Target: Cthe-2314-like HEPN domain-containing protein from Flavobacteriales.

Target sequence: MFEKFRLNKARKKVKKAINDNLISSQESIEQMSKILRDFNGYKYHKHDNFLNLCIFSDVVNIDLTIMLERIRLSERNSEKKLYARVLATVIIDYLENINTLIGRDCLKELTENKMSEFASEFKAINKKFSNFRKENEKQLRDIRNNTIAHKSKNALILTDKIENIDVEEIYNFGMQLQEYSTEFTNLSTKIIYYIVDYMKEGRKL

Starting minibinder sequence: MIKKLIKKADKIVEEYEEYGDEEDYFIVWQIRLIAAVIIRLGSTADFDEEEIEDAKKKLKELSKELKKIIKKLKKKK

Structure prediction before any mutation:
Amino acid sequence: MFEKFRLNKARKKVKKAINDNLISSQESIEQMSKILRDFNGYKYHKHDNFLNLCIFSDVVNIDLTIMLERIRLSERNSEKKLYARVLATVIIDYLENINTLIGRDCLKELTENKMSEFASEFKAINKKFSNFRKENEKQLRDIRNNTIAHKSKNALILTDKIENIDVEEIYNFGMQLQEYSTEFTNLSTKIIYYIVDYMKEGRKL
Amino acid sequence: MIKKLIKKADKIVEEYEEYGDEEDYFIVWQIRLIAAVIIRLGSTADFDEEEIEDAKKKLKELSKELKKIIKKLKKKK
Repeated sequence: MFEKFRLNKARKKVKKAINDNLISSQESIEQMSKILRDFNGYKYHKHDNFLNLCIFSDVVNIDLTIMLERIRLSERNSEKKLYARVLATVIIDYLENINTLIGRDCLKELTENKMSEFASEFKAINKKFSNFRKENEKQLRDIRNNTIAHKSKNALILTDKIENIDVEEIYNFGMQLQEYSTEFTNLSTKIIYYIVDYMKEGRKL
Repeated sequence: MIKKLIKKADKIVEEYEEYGDEEDYFIVWQIRLIAAVIIRLGSTADFDEEEIEDAKKKLKELSKELKKIIKKLKKKK
């Protein structure tokens, strides 16, 4: 009796924390999207790649948070398998893009804007994404390509691929990627704050 | 609490946008960037309360400055 009551209270607290995190992430996207649209309208492009990456990261964090919650709360095996297939797709699509966004696009932009002091931290996070990709991309890409994006027309192959998904392993991949995404959020928040002070120097008033 | 502070700042920015003065758009961008900082700091498990309070202080200062600019623009009309 008390154990069931404690479990229900814990689930309610976790659900509230998830909802608050999702609301905050969406509000962050709204603020940065307004800024990026304003920059484009005024042809101010100094921070385009960095802000694009921040918004991209916030979107992926929302997707990860939702999919991790869905797997955790699912009781049916078929729901767990579906959410794991979607989570694998979110992870591999993110990994396929993030190294270029950080390494080529944002590092060059930081240097050009005299923000080189953040470069080593960016490289360290990019290495974490790169190592995680190198370790796991074949497995994740196989799941996406055979069960979501291009579903195998051979029904035995399709059902075998779905059944062989290790839901707990994919869940743990999502948790690890969320940890790296949080590290990026913390670093990028420092950089956004630095940009606020930088713009004080650029004001004509 | 954080949501209310950001809504206040958004309201001041909306009032400013009615006057369309391009030279003060850096302060609008600063307000929106610092709002994003506050949101992101408030949503992490490892947030530093001193950093959040510093960011809130900066948002309030920028908002007051924008209010003064709005008053100036109203006098010119």

All structures were modeled, and every effect on binding is a prediction drawn from them rather than a measurement.

## Variant 1

On this prediction, p.Ile27Leu/p.Thr44Asn would make binding stronger than in the starting design. In helix 2, Leu27 rested against target Arg203 as isoleucine had. The loop residue Thr44 had only grazed target Asn186, whereas the asparagine amide hydrogen-bonded to it. That bond may explain the gain, which came although binder Arg32 lost its salt bridge to target Asp38. Both mutations were carried forward into the parent sequence, the best design so far.

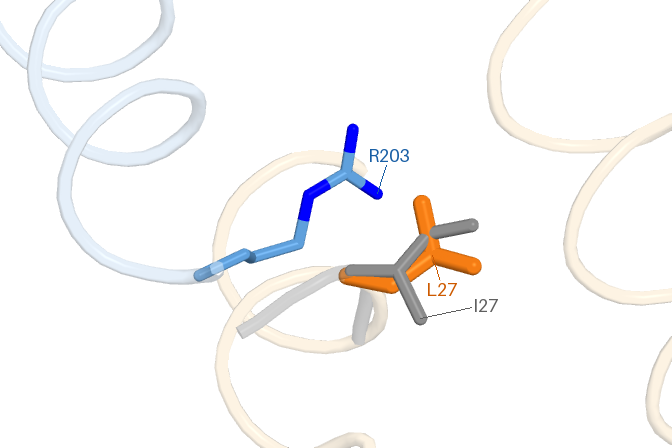
The p.Ile27Leu site beside target Arg203, with the old side chain gray, the new one orange and target residues blue. Only one of the repeated predictions is pictured each time, with dashes for its possible hydrogen bonds; some don't hold up in repeat predictions, and the text doesn't count them.

## Variant 2

The p.Gln30Thr/p.Ser43Asn/p.Asn44Leu variant's predicted engagement with the target faded sharply. From helix 2, Gln30 had hydrogen-bonded to target Arg203 and the Val196 backbone; the shorter threonine merely leaned on Val196. Leu44 touched target Asn186 but had no polar group to bond with it, and position 43 remained peripheral. The lost hydrogen bonds probably contributed. The parent sequence was kept.

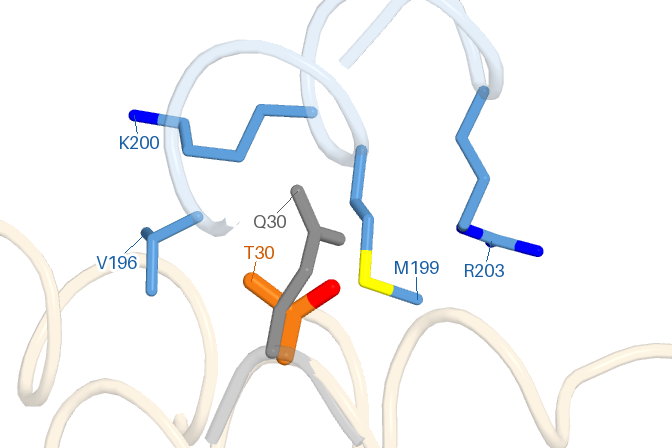
The p.Gln30Thr site with target Val196, Met199, Lys200 and Arg203.

## Variant 3

After p.Glu22Phe/p.Ala55Ser/p.Lys58Thr, the modeled binder held the target far more loosely than the parent sequence did. Loop position 22 still met target Tyr42, and position 55 in helix 3 still only brushed target Tyr193. The short, neutral Thr58, however, gave up lysine's salt bridge to target Asp197 and its contact with Tyr193, and binder Asp54 lost its hydrogen bond to that tyrosine. Weaker anchoring of helix 3 was a plausible cause. The variant was discarded.

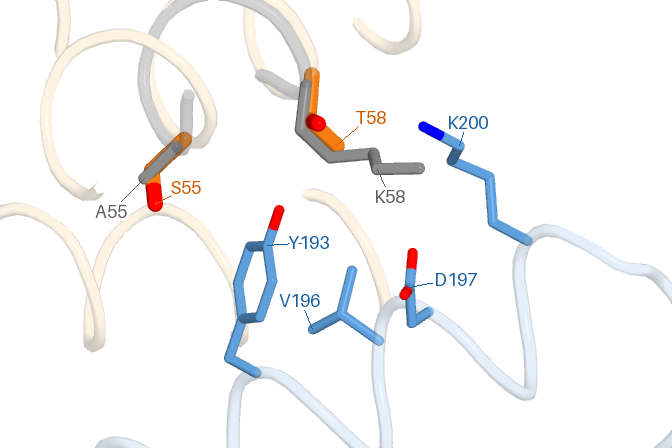
The p.Lys58Thr and p.Ala55Ser sites with target Tyr193, Val196, Asp197 and Lys200.

## Variant 4

The p.Glu22Ile/p.Gln30Tyr/p.Lys58Leu variant was predicted to bind much less tightly than the parent sequence. No reliable bound arrangement emerged, so its contacts could not be read. Leucine could not reproduce the salt bridge from Lys58 to target Asp197, and a bulky tyrosine may have fitted poorly where Gln30 had bonded to the target. None of the mutations was retained.

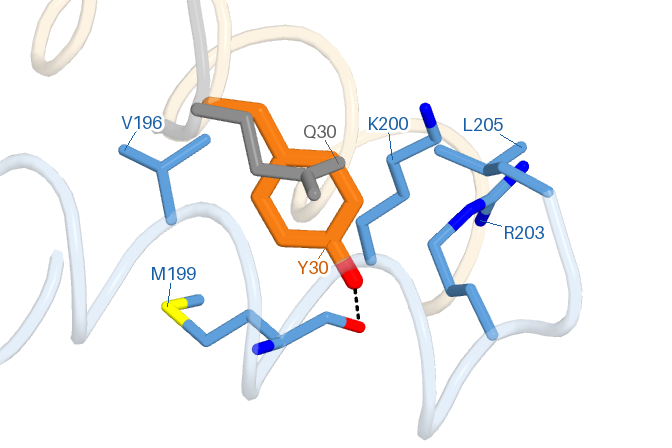
The p.Gln30Tyr site with target Val196, Met199, Lys200 and Arg203.

## Variant 5

With p.Trp29Ser/p.Arg32Glu/p.Arg40Trp, the binder's predicted hold on the target loosened greatly, and the model could not place it with confidence. Along helix 2, the variant removed the indole that had lain against target Phe39, Tyr42, Tyr44 and Met199, put an acid near target Asp38, and eliminated the charge that had paired with target Asp58. Any of these could have been damaging. The parent sequence stood.

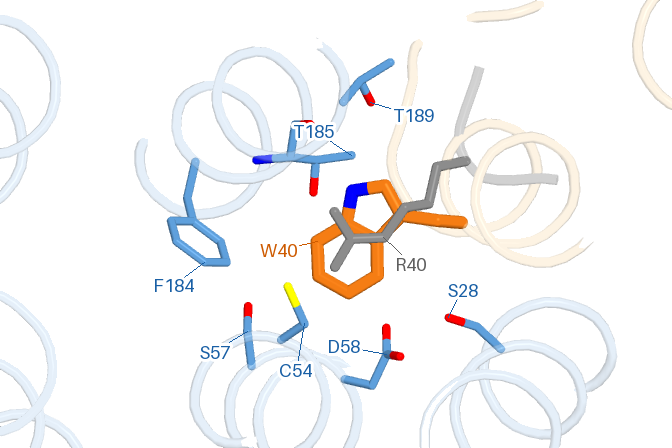
The p.Arg40Trp site with target Ser28, Asp58, Thr185 and Thr189.

## Variant 6

According to the structural model, p.Leu33Ile greatly decreased binding. Both isomers contacted target Ile35, Ile192, Val196 and Met199, so these contacts did not explain the size of the effect. Isoleucine branches closer to the backbone and may have shifted the seating of helix 2: binder Phe26 lost contact with target Tyr44, and binder Gln30 lost its hydrogen bond to target Arg203. Leucine was kept.

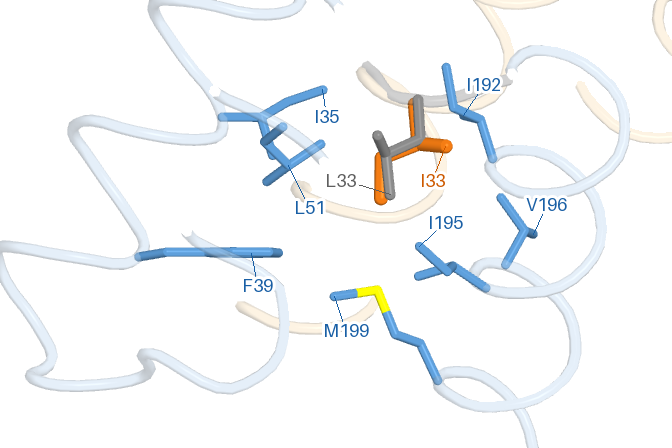
The p.Leu33Ile site with target Ile35, Ile192, Val196 and Met199.

## Variant 7

On this prediction, p.Tyr25Arg would strengthen binding. In helix 2, Tyr25 had lain against target Tyr42. Arginine preserved that contact and added a salt bridge to target Asp38, probably because its long side chain could both flank an aromatic ring and deliver a positive charge to the acid. This variant became the parent sequence.

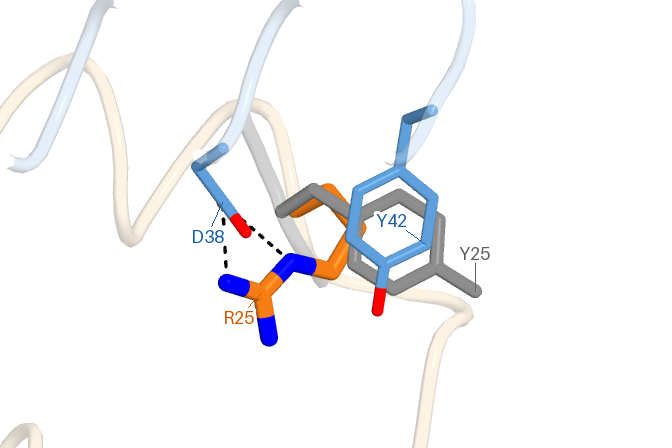
The p.Tyr25Arg site with target Asp38 and Tyr42.

## Variant 8

The p.Ala36Ser/p.Val37Ile variant's engagement with the target likely faded, according to the model. Ser36 touched target Met32 more fully than alanine had, and Ile37 kept valine's contacts with target Thr189, Ile192 and Tyr193. Nearby, binder Arg40 lost contact with target Ile192 and the Thr185 backbone, and binder Leu41 left target Thr189. The extra bulk may have displaced this stretch of helix 2. Neither mutation was adopted.

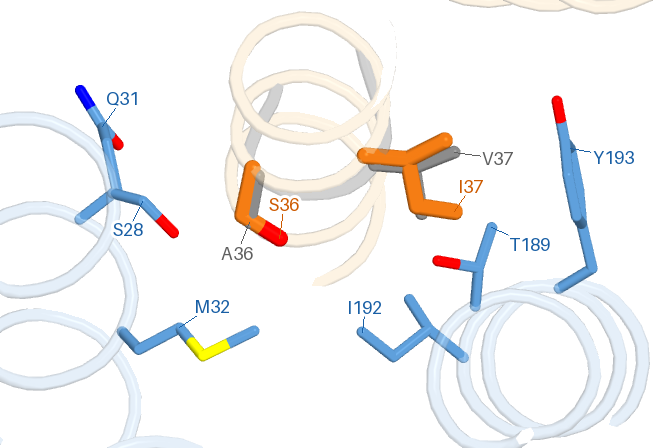
The p.Val37Ile and p.Ala36Ser sites with target Met32, Thr189, Ile192 and Tyr193.

## Variant 9

After p.Ala36Asp, the binder was expected to hold the target more loosely than the parent sequence did. Aspartate hydrogen-bonded to target Ser28 and pressed against Met32, but binder Leu27 and Gln30 no longer nestled against target Arg203, and binder Arg40 again lost its bond to the target Thr185 backbone. Together with the serine variant, this suggested that a larger, polar side chain suited the site poorly. Alanine was retained.

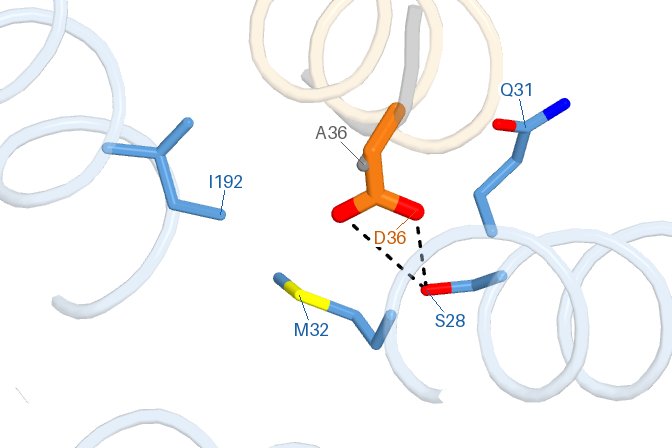
The p.Ala36Asp site with target Ser28, Gln31, Met32 and Ile192.

## Variant 10

The p.Leu27Phe/p.Ile34Asn/p.Ile39Leu variant bound less tightly than the parent sequence in the prediction. Phe27 found no stable partner in place of target Arg203, and binder Glu65 lost its salt bridge to that arginine. The polar Asn34 only skimmed target Tyr193 and Val196, which isoleucine had covered. Leu39 kept the contacts with target Ser24, Glu27 and Ser28, making the other mutations likelier causes. The variant was set aside.

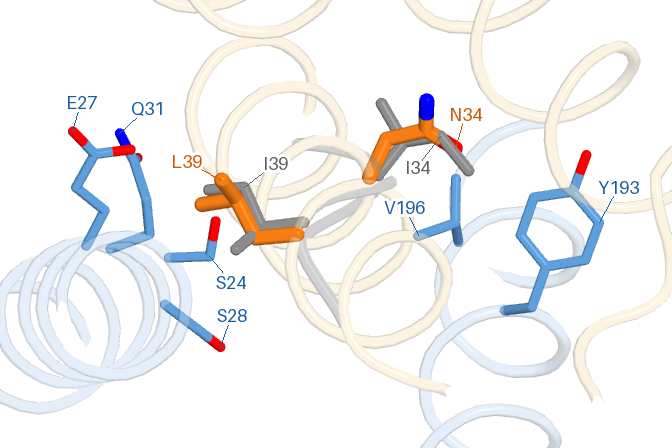
The p.Ile39Leu and p.Ile34Asn sites with target Ser24, Glu27, Ser28, Tyr193 and Val196.

## Variant 11

With p.Trp29Ser alone, the computed hold on the target loosened. Tryptophan had hydrogen-bonded to target Asp38 and spread across Phe39, Tyr42, Tyr44 and Met199. Serine reached only Phe39 and Tyr42, hydrogen-bonding to the latter, and binder Arg25 lost its salt bridge to target Asp38. A small hydroxyl apparently could not replace the broad ring surface. Tryptophan was kept.

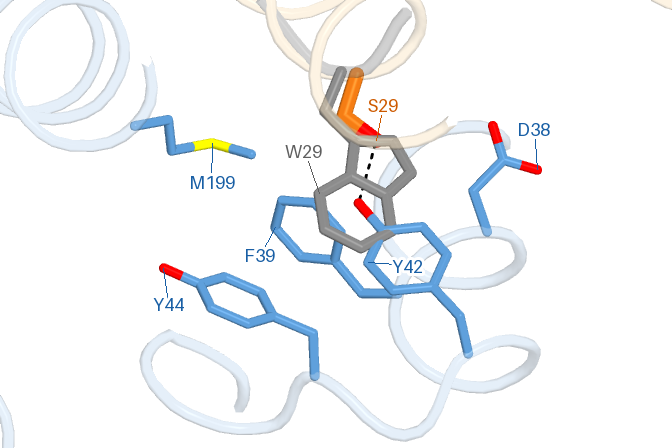
The p.Trp29Ser site with target Asp38, Phe39, Tyr42, Tyr44 and Met199.

## Variant 12

According to the structural model, p.Glu22Asp/p.Phe26Met/p.Trp29Phe decreased binding. Asp22 added a hydrogen bond to target Tyr42, and Met26 kept phenylalanine's contacts with target Tyr44, Met199 and Arg203. Phe29 touched the same residues as tryptophan but lacked the ring nitrogen to hydrogen-bond to target Asp38. That loss, or the reduced aromatic surface, may have outweighed the gains. The parent sequence was unchanged.

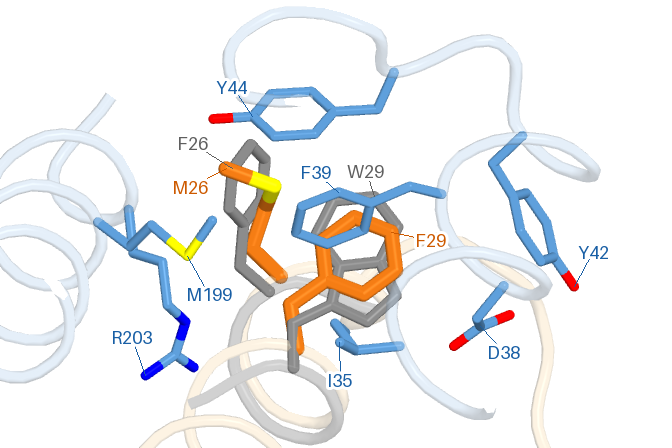
The p.Trp29Phe and p.Phe26Met sites with target Asp38, Phe39, Tyr42, Tyr44, Met199 and Arg203.

## Variant 13

On this prediction, p.Arg40Tyr would weaken binding. Arg40 had formed a salt bridge with target Asp58 and hydrogen bonds to Ser188, Thr189 and the Thr185 backbone. Tyrosine hydrogen-bonded to target Ser28 and Asp58 and lay against Met32, but was neutral and did not reproduce that network. The site appeared to favor a charged group able to donate hydrogen bonds in several directions. Arginine was retained.

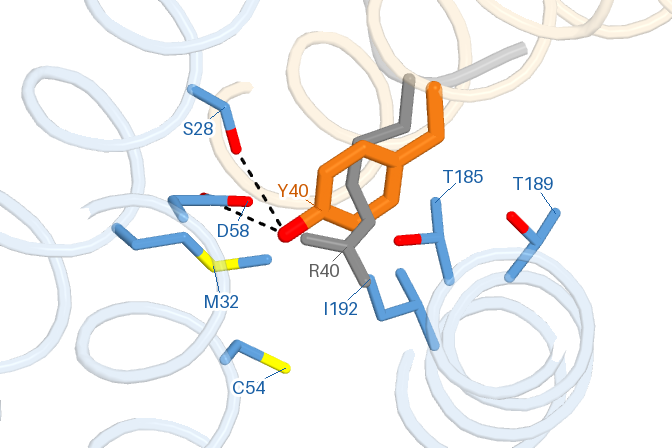
The p.Arg40Tyr site with target Ser28, Met32, Asp58, Thr185 and Thr189.

## Variant 14

The p.Gln30Glu/p.Arg32Lys variant's predicted engagement with the target remained about steady. Glu30, similar in length to glutamine, formed a salt bridge with target Arg203 and bonded to the target backbone at Lys200 instead of Val196. Lys32 paired with target Asp38 and avoided arginine's close approach to the like-charged Lys34. Losses elsewhere, including binder Asp10's hydrogen bond to target Gln31, may have offset these gains. Neither mutation was carried forward.

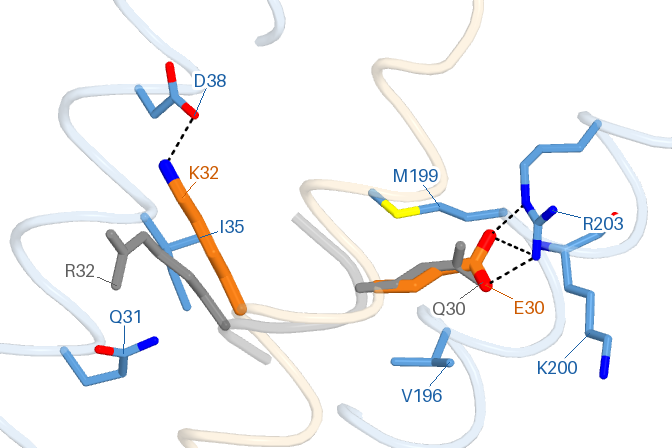
The p.Gln30Glu and p.Arg32Lys sites with target Gln31, Asp38, Val196, Lys200 and Arg203.

## Variant 15

After p.Glu51Tyr, the modeled binder held the target about as tightly as the parent sequence did. In helix 3, Glu51 had made no persistent contact, whereas tyrosine reached target Tyr193. This aromatic contact may have been too peripheral to matter, and binder Gln30 meanwhile lay less closely against target Arg203. Glutamate was kept.

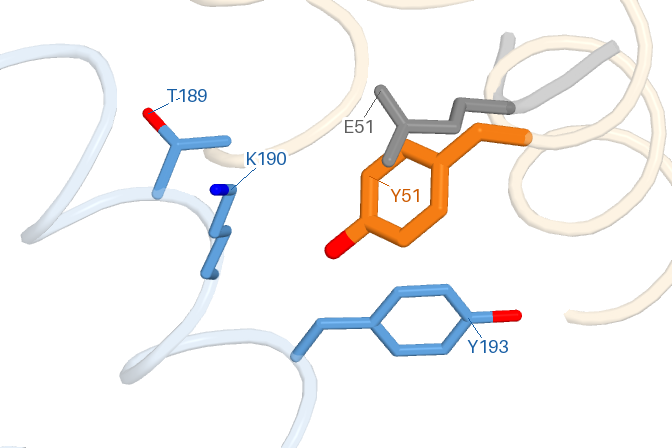
The p.Glu51Tyr site with target Thr189, Lys190 and Tyr193.

## Variant 16

The p.Glu22Lys/p.Arg32Ile/p.Leu41Met variant was predicted to bind more tightly than the parent sequence. Lys22 still met target Tyr42, and Met41 contacted target Tyr193 where leucine had touched Thr189. Ile32 preserved the contacts with target Lys34 and Ile35 while removing a positive charge beside that lysine, which now formed a salt bridge with binder Asp10. Relief of repulsion was a plausible contributor, though no mutation was tested alone. All three entered the parent sequence.

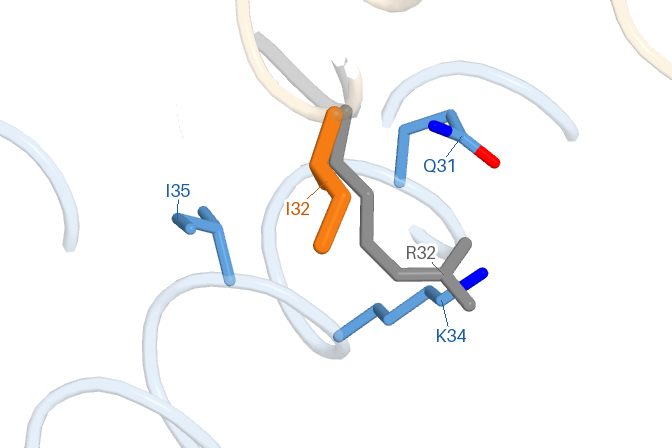
The p.Arg32Ile site with target Gln31, Lys34 and Ile35.

## Variant 17

With p.Lys3Tyr, the predicted hold on the target was essentially unchanged. In helix 1, lysine had scarcely reached target Glu27, whereas the tyrosine ring rested against it. Around target Gln31, binder Asp10 regained a hydrogen bond while binder Ile32 and Ile39 lost their interactions, perhaps an even exchange. The mutation was not adopted.

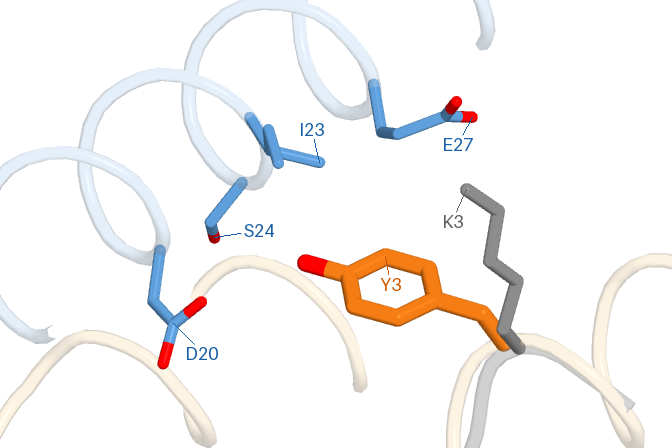
The p.Lys3Tyr site with target Asp20, Ile23, Ser24 and Glu27.

## Final design

Variant 16 was the best overall. It carried p.Glu22Lys/p.Tyr25Arg/p.Ile27Leu/p.Arg32Ile/p.Leu41Met/p.Thr44Asn, had a confidently modeled interface, and was predicted to bind far better than the starting design.

Final sequence: MIKKLIKKADKIVEEYEEYGDKEDRFLVWQIILIAAVIIRMGSNADFDEEEIEDAKKKLKELSKELKKIIKKLKKKK

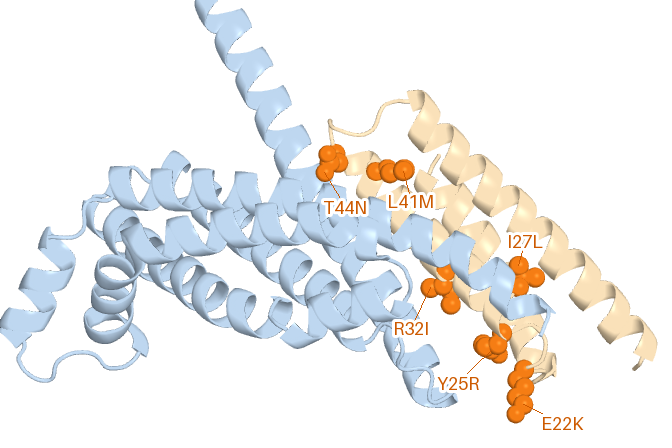
The final complex, with the target pale blue, the binder pale orange and side chains that differ from the start as orange spheres.

The predictions favored an interface carried by binder helix 2. Its core called for tryptophan at 29, against the target's Phe39, Tyr42 and Tyr44 and bonded to Asp38; leucine specifically at 33, against target Ile35, Ile192, Val196 and Met199; and arginine at 40, paired with target Asp58. Binder Phe26, Ile34 and Val37 extended the nonpolar surface, and position 36 was best left as alanine.

Around this core, arginine at 25 was favored for reaching target Asp38. Variants with several mutations also pointed, less directly, to glutamine or glutamate at 30 near target Arg203, a nonpolar residue at 32 beside target Lys34, asparagine at 44 for target Asn186, and lysine at 58 for target Asp197.

The predictions argued against shrinking residue 29, moving the side-chain branch at 33, placing a larger polar group at 36, or trading Arg40 for an aromatic ring. Tyrosines at the peripheral positions 3 and 51 added contact without a clear predicted benefit.